Changing a minibinder's interface with a DUF3168 protein

The surface covered by the binder was a patchwork of charged strands, a long loop rich in glycine, serine and acidic residues, and shorter loops bearing polar and hydrophobic groups. It belonged to a DUF3168 domain-containing protein from unclassified Verrucomicrobiota, and the sequence may be just one domain of that protein.

Target sequence: MGTLERLQRAVCEMLRSLNDLKFAYIRADGDLSETESGSPEGVEIRVMKPMPTSASKYAAGPTFSNVELRVEAERAKFAAPNAPSLLTACEIVSRALHGANAPVECGYGRISLAENSPWSESKCGSQSEKITMRFCAQSVLQ

Starting binder, 81 residues: SDNEGYKVDVYLIDGDKEIKLSPDEIKVRVMPREENNKEYYKLYFLDKNDRLIAMAFVFSVGKEKEVEYDGKKLKAKLEKN

The predicted pose of the binder on its target:
Amino acid sequence: MGTLERLQRAVCEMLRSLNDLKFAYIRADGDLSETESGSPEGVEIRVMKPMPTSASKYAAGPTFSNVELRVEAERAKFAAPNAPSLLTACEIVSRALHGANAPVECGYGRISLAENSPWSESKCGSQSEKITMRFCAQSVLQ
Amino acid sequence: SDNEGYKVDVYLIDGDKEIKLSPDEIKVRVMPREENNKEYYKLYFLDKNDRLIAMAFVFSVGKEKEVEYDGKKLKAKLEKN
């Protein structure tokens, strides 16, 4: 398993460990299983595939010095009236990941929310709404 | 007015017995989705007041899926009309 895939899965597990997100179905993009039940509150959080944003300027050491990590929160329009809002879900995820450290074995450590336009909203079919959150992660130097 | 050409029957599982539920008791909305060039189906289970009570994923037509709600086991089968 490559370091980017390890980072993706590690962030997914970091979010799953949070009590404040127990209302959501949390998964890595591309890792969907029929054995999983979704959230009865109608909220899904997907950790997207990390994408490199810069290569190392050195021949030795890690190939990618920085990556972009996107997290998508999706909420069904017919979710229960007391289900957490999409904004609340995104605030919790943003607080949890901004300034957090991924496990060192992933090759990436500090995670930070993007400084410009950290969230973007889009429609997700006719039945859901989606906000995508953007984070940056830096490689752990050798 | 159908579920985008899909039909889902829902059963309550009680031991060895399966009891078919009326559409007026439990409704299922089917959302065809695609991820990584693979089609799948998101099933939303709604009560008689159109409130979400469970959600599940199915990867092919003809598959059955069990979910839990309020301590009860429900079974749904995805079919094409």

All structures and outcomes here reflect how a prediction model saw the interface, and none was measured at the bench. Every substitution was in the binder, and each mutant was compared with the parent, the best design up to that point.

1. M31→D had a strongly positive predicted effect. On binder strand 3, methionine had only grazed target Q127. Aspartate settled against target G125, S126 and Q127, hydrogen bonding to the S126 side chain and the backbone of S126 and Q127. Binder R33 also gained contacts with target C124 and G125. A short carboxylate is a good acceptor for backbone NH and hydroxyl groups, which probably explains its fit to this loop. This mutant became the parent.

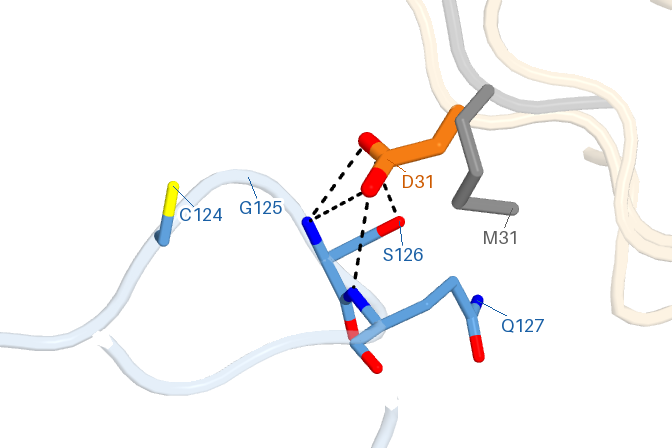
M31→D beside target C124, G125, S126 and Q127, with the old side chain gray, the new one orange and target residues blue. Only one of the repeated predictions is pictured each time, with dashes for its possible hydrogen bonds; the discussion ignores those that don't recur across predictions.

2. V30→F/L46→I/V67→Y came out behind in the prediction and was dropped. Phenylalanine lost valine's faint contact with target S126, isoleucine still rested on target F78, and tyrosine only brushed target S37, as valine had. Binder R33 and L52 lost hydrogen bonds to the backbone of target C124 and F78, respectively. The larger rings brought no close contacts of their own, but no single substitution could be blamed.

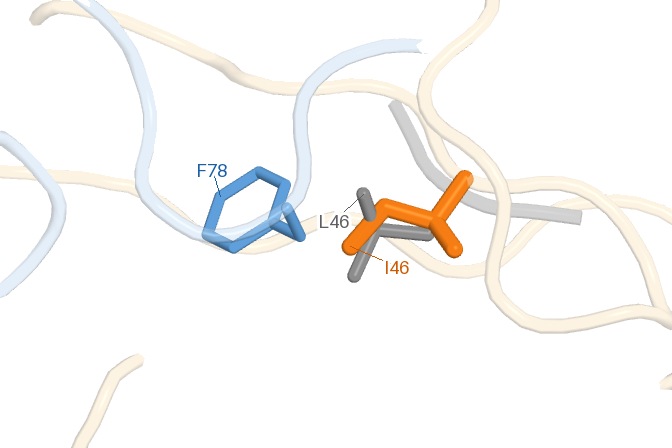
L46→I with target F78.

3. Y44→I/L46→R/S60→T was predicted to be severely damaging, so the parent stayed. On binder strand 4, tyrosine had covered target A76, F78 and Q127 and hydrogen bonded to S128; isoleucine reached only Q127. Arginine kept the contact with target F78 and added hydrogen bonds to Q127 and the K77 backbone, while threonine lost a marginal contact with target E34. Losing the broad aromatic face plausibly hurt, as might the loss of binder D31's bond to the target S126 backbone.

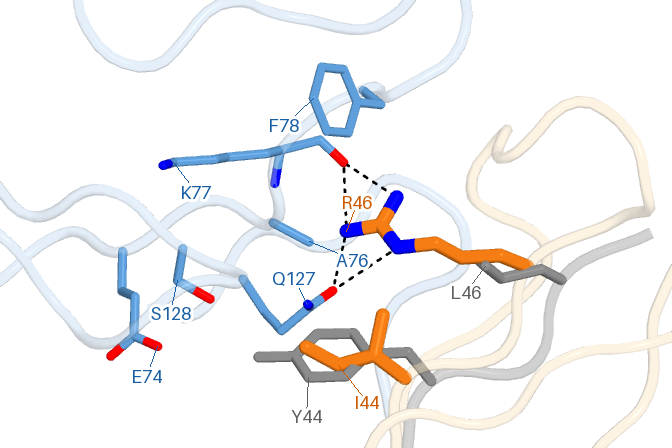
Y44→I/L46→R among target E74, A76, K77, F78, Q127 and S128.

4. N36→Q/F59→S/V67→I was far inferior by the score and was discarded. Glutamine traded a hydrogen bond to target K49 for bonds to target D29, and isoleucine made no lasting contact. Binder F59, in a loop, had lain across target L32, S33 and E34, with its backbone hydrogen bonded to E34; serine merely skimmed E34. Removing that large hydrophobic side chain was a likely cause, though it was not tested alone.

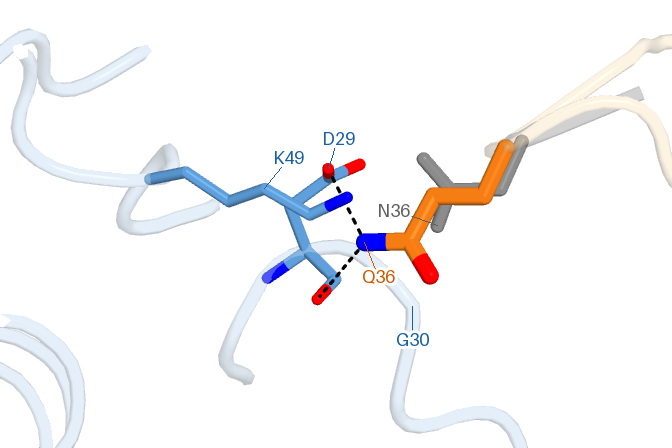
N36→Q near target D29, G30 and K49.

5. K65→A had a negative predicted effect and was not kept. From binder strand 6, lysine had hydrogen bonded to the backbone of target E34 and E36, whereas alanine made no stable contact. Binder F57 also lost touch with target S37 and G38. Lysine's long reach and charged amine suit exposed carbonyls, and may have helped hold this acidic loop against the binder.

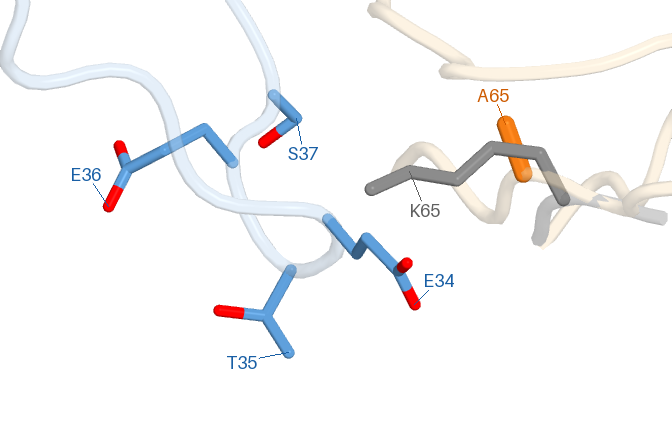
K65→A beside target E34, T35, E36 and S37.

6. E35→Q/F57→M/F59→L fell far behind in the prediction and was set aside. Glutamate on binder strand 3 had formed a salt bridge with target R27 and a hydrogen bond to the G30 backbone; glutamine bonded only to target D29. On binder strand 5, methionine touched target E36 but gave up the ring's contacts with Y25, L32, S37 and G38. Leucine still met target L32 and E34, without the backbone bond. Charge pairing and aromatic contact were lost together, so their costs could not be separated.

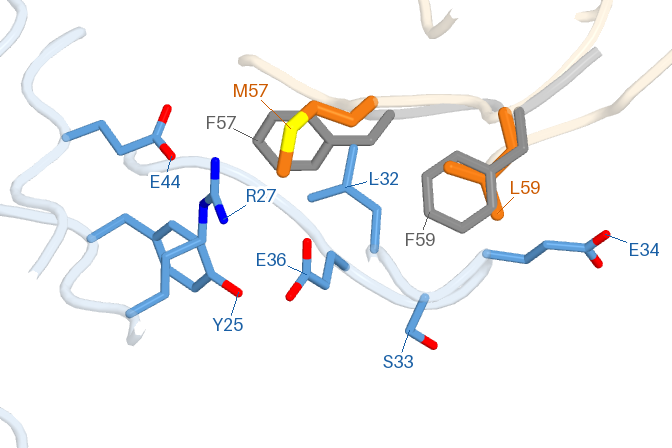
F57→M/F59→L among target Y25, R27, L32, S33, E34, E36 and E44.

7. F57→Y was predicted to be tolerated, with no clear gain, and the parent stood. Tyrosine preserved the ring's contacts with target Y25, L32, S37 and G38, and its hydroxyl bonded to target E44. An extra hydrogen bond need not pay, since polar groups must give up water to form it, and that may have been the case here.

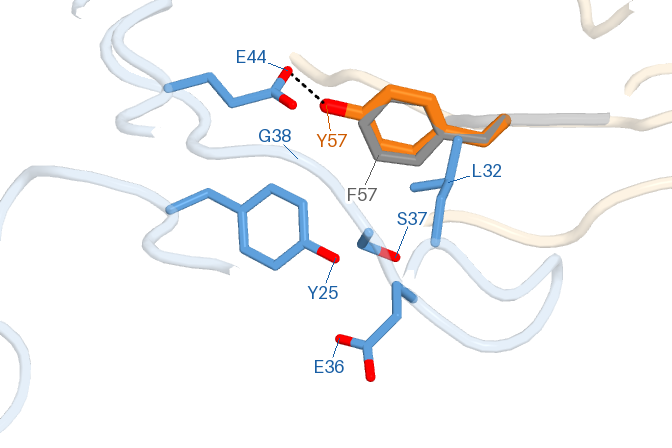
F57→Y with target Y25, L32, E36, S37, G38 and E44.

8. L46→F/I53→V/F59→N had a strongly negative predicted effect and was not carried forward. The new phenylalanine met target F78 as leucine had, and valine only skirted target G38, S39 and P40. Asparagine lost F59's hold on target L32 to E34, leaving a trace of contact with L32. This echoed mutant 4, in which position 59 also became small and polar, although here binder D31 lost hydrogen bonds to target S126 and Q127 as well.

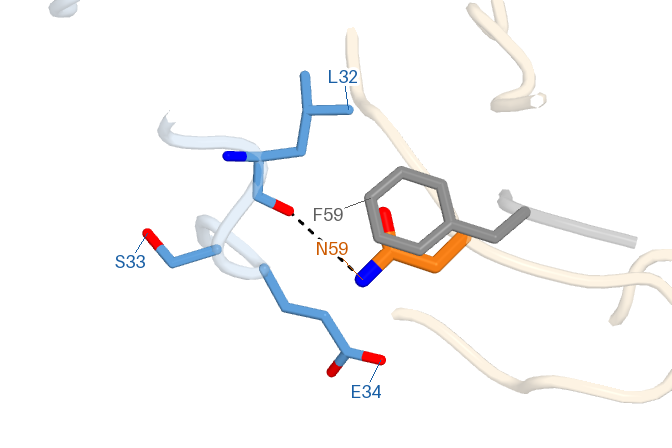
F59→N beside target L32, S33 and E34.

9. M55→E came out level in the prediction and did not replace the parent. Like methionine, glutamate lay against target G38 from binder strand 5. It added a hydrogen bond between their backbones, but also brought negative charge near target E44. The two effects may have cancelled, or both may have been small.

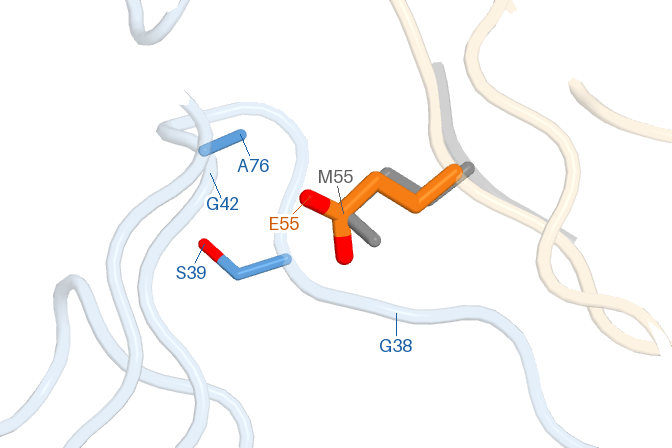
M55→E near target G38, S39, G42 and A76.

10. E35→S was inferior by the score and was dropped. Serine hydrogen bonded to target D29 but lost the salt bridge to R27 and the bond to the G30 backbone. Glutamate had sat close to the like charge of target D29, yet removing it still did harm, suggesting that its favorable contacts outweighed that repulsion.

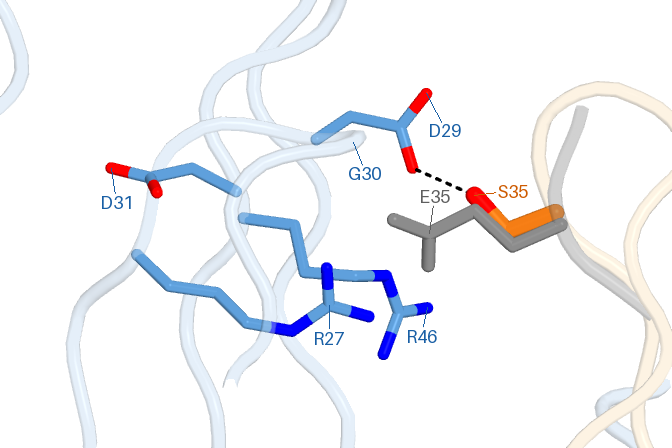
E35→S among target R27, D29, G30, D31 and R46.

11. R29→L/D50→E had a neutral predicted effect, leaving the parent in place. On binder strand 3, leucine leaned on target F78 just as arginine had. In the loop at binder position 50, either acid only glanced off the same ring. Arginine's contribution there probably came from its hydrocarbon stem, which leucine could imitate.

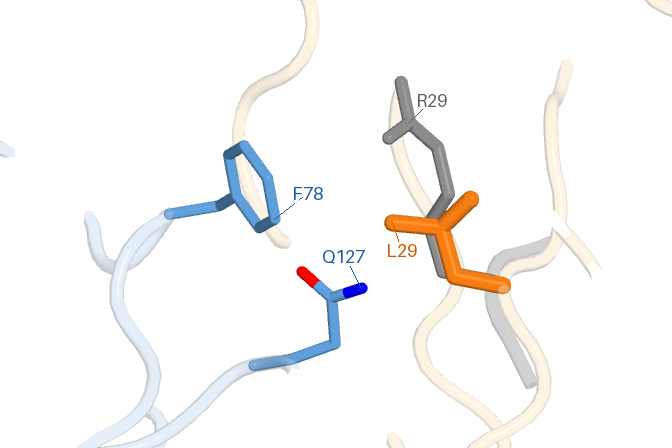
R29→L with target F78 and Q127.

12. M55→V/F57→Y was predicted to be advantageous and became the parent. Valine kept the contact with target G38 and formed a backbone hydrogen bond to it. Tyrosine rested against target Y25, L32 and G38 and bonded to E44. Since F57→Y alone had been neutral, the gain pointed to valine or the combination. Glutamate had made the same backbone bond without benefit, so valine's lack of charge and preference for strands may have mattered.

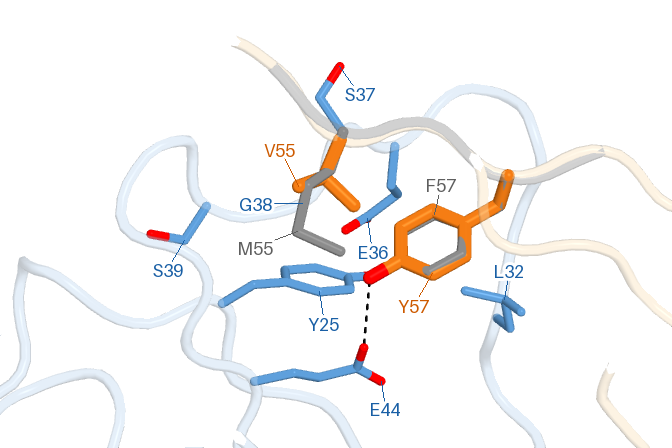
M55→V/F57→Y among target Y25, L32, E36, S37, G38, S39 and E44.

13. L46→V/R51→V/A56→G came out ahead in the prediction and was adopted as the parent. V46 retained the contact with target F78. In a binder loop, V51 settled against target A80, where arginine had only brushed P81. Neither alanine nor glycine at 56 held a contact. Binder L52 regained its backbone bond to target F78, and binder R29 and K65 added hydrogen bonds to target Q127 and the E36 backbone. Compact side chains may have allowed a closer fit, but the credit was shared.

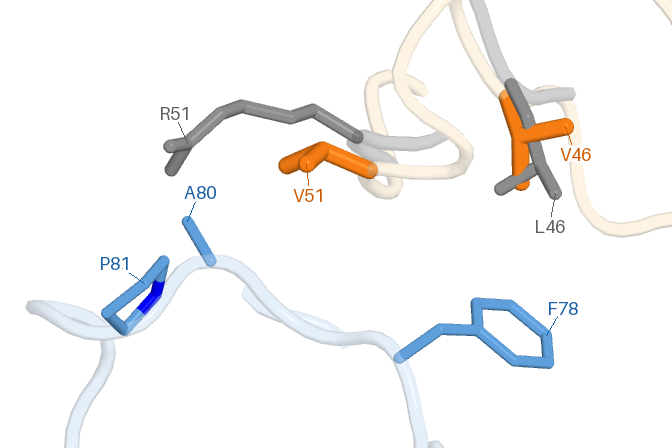
L46→V/R51→V beside target F78, A80 and P81.

14. R33→M/E35→D was predicted to be damaging and was discarded. Aspartate preserved the salt bridge to target R27 and the bond to the G30 backbone. Methionine, on binder strand 3, lost arginine's salt bridge to target E74 and its close contact with C124. That made R33→M the likelier cause, even though it removed a positive charge near target R46, but the shorter acid could also have contributed.

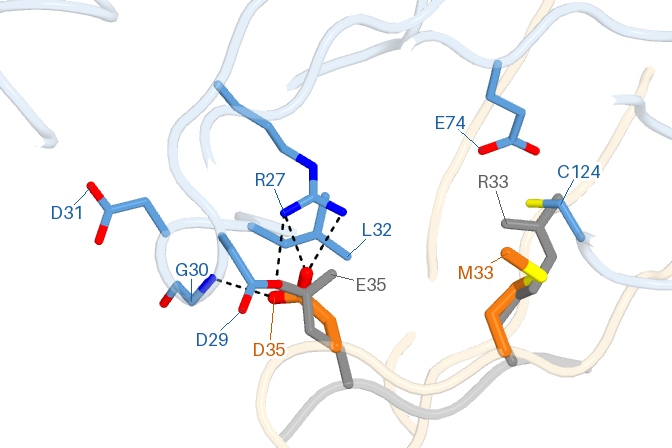
R33→M/E35→D among target R27, D29, G30, D31, L32, E74 and C124.

15. R29→L/Y44→F/K80→R was about equal by the score, and the parent was retained. Leucine still touched target F78 and Q127, without arginine's hydrogen bond. Phenylalanine stayed against target A76 and Q127, but lost the F78 contact and the bond to S128. Position 80 made no lasting contact either way. Read alongside mutant 3, this suggested that the ring at binder position 44 mattered more than its hydroxyl.

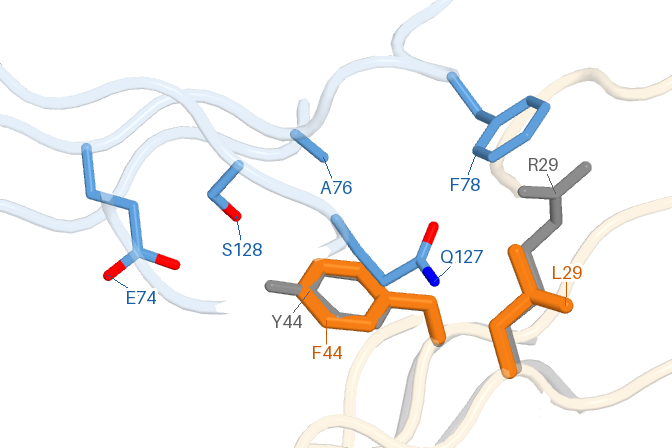
R29→L/Y44→F near target E74, A76, F78, Q127 and S128.

16. E35→H came out behind in the prediction and was not kept. Histidine touched and hydrogen bonded to target D29 but lost the links to R27 and G30, and binder N36 lost its bond to target K49. As with serine, bonding to target D29 apparently could not replace an acid facing R27.

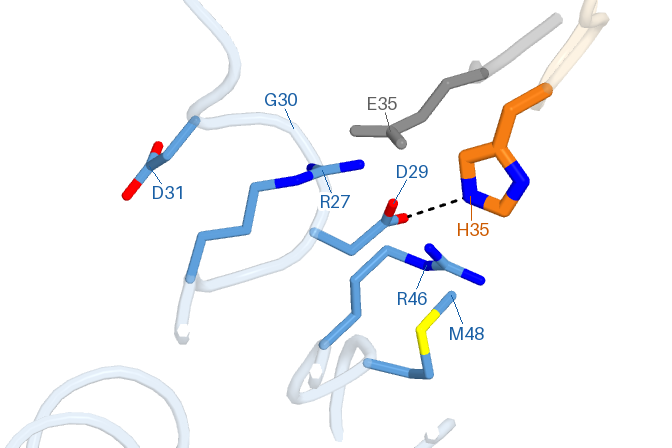
E35→H among target R27, D29, G30, D31, R46 and M48.

17. F59→L/S60→N was predicted to be tolerated and left the parent unchanged. Leucine lost contact with target L32 and S33 but stayed against E34 and kept the backbone bond to it. Asparagine, like serine, only grazed target E34. A sizeable hydrophobic residue thus seemed sufficient at 59, hinting that mutant 6 suffered more from its other substitutions, though its parent was different.

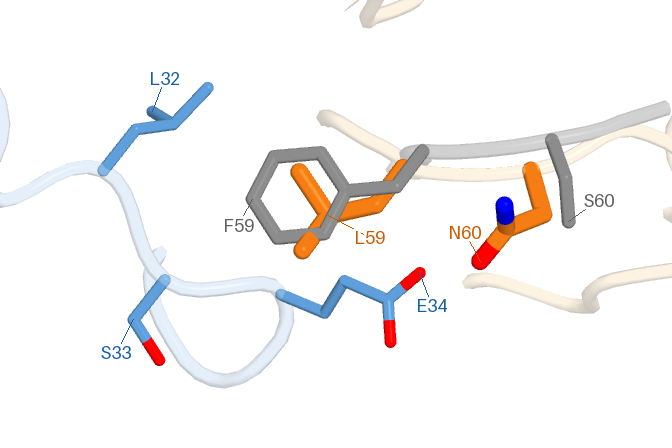
F59→L/S60→N beside target L32, S33 and E34.

The best design overall was mutant 13, carrying M31→D/L46→V/R51→V/M55→V/A56→G/F57→Y. It was far superior to the start by the score, and its interface was predicted with confidence.

Final binder: SDNEGYKVDVYLIDGDKEIKLSPDEIKVRVDPREENNKEYYKLYFVDKNDVLIAVGYVFSVGKEKEVEYDGKKLKAKLEKN

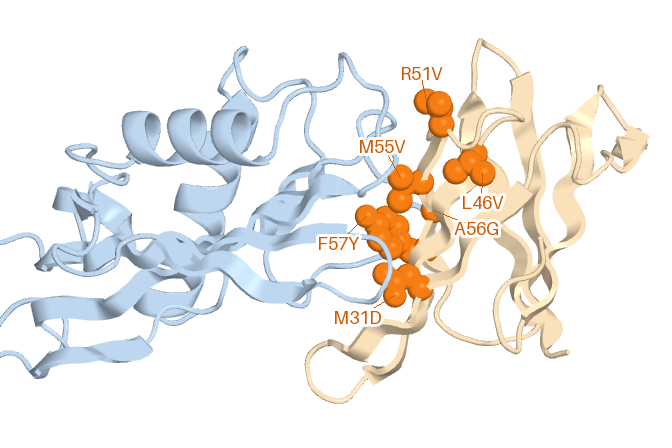
The final complex, with the target pale blue, the binder pale orange and side chains that differ from the start as orange spheres.

Against this target, the predictions favored well-placed polar groups around a hydrophobic center. Single substitutions gave the clearest evidence, supporting aspartate at binder 31 for target G125 to Q127, glutamate at binder 35 for target R27, and lysine at binder 65 for the backbone of target E34 to E36. Arginine at binder 33, paired with target E74, was supported less directly.

The predictions also favored aromatic rings at binder 44, against target A76 and Q127, and at binder 57, against target Y25 and L32, with phenylalanine or tyrosine serving at either. Binder 59 suited phenylalanine or leucine beside target E34. Valines at binder 46, 51 and 55, facing target F78, A80 and G38, accompanied gains, though none was tested alone.

The changes to avoid, by these predictions, were removing the acid at binder 35 or trimming the lysine at 65 and, less certainly, losing the charge at 33, losing the rings at 44 or 57, or making 59 small and polar. New hydrogen bonds did not make up for such losses in the mutants tried.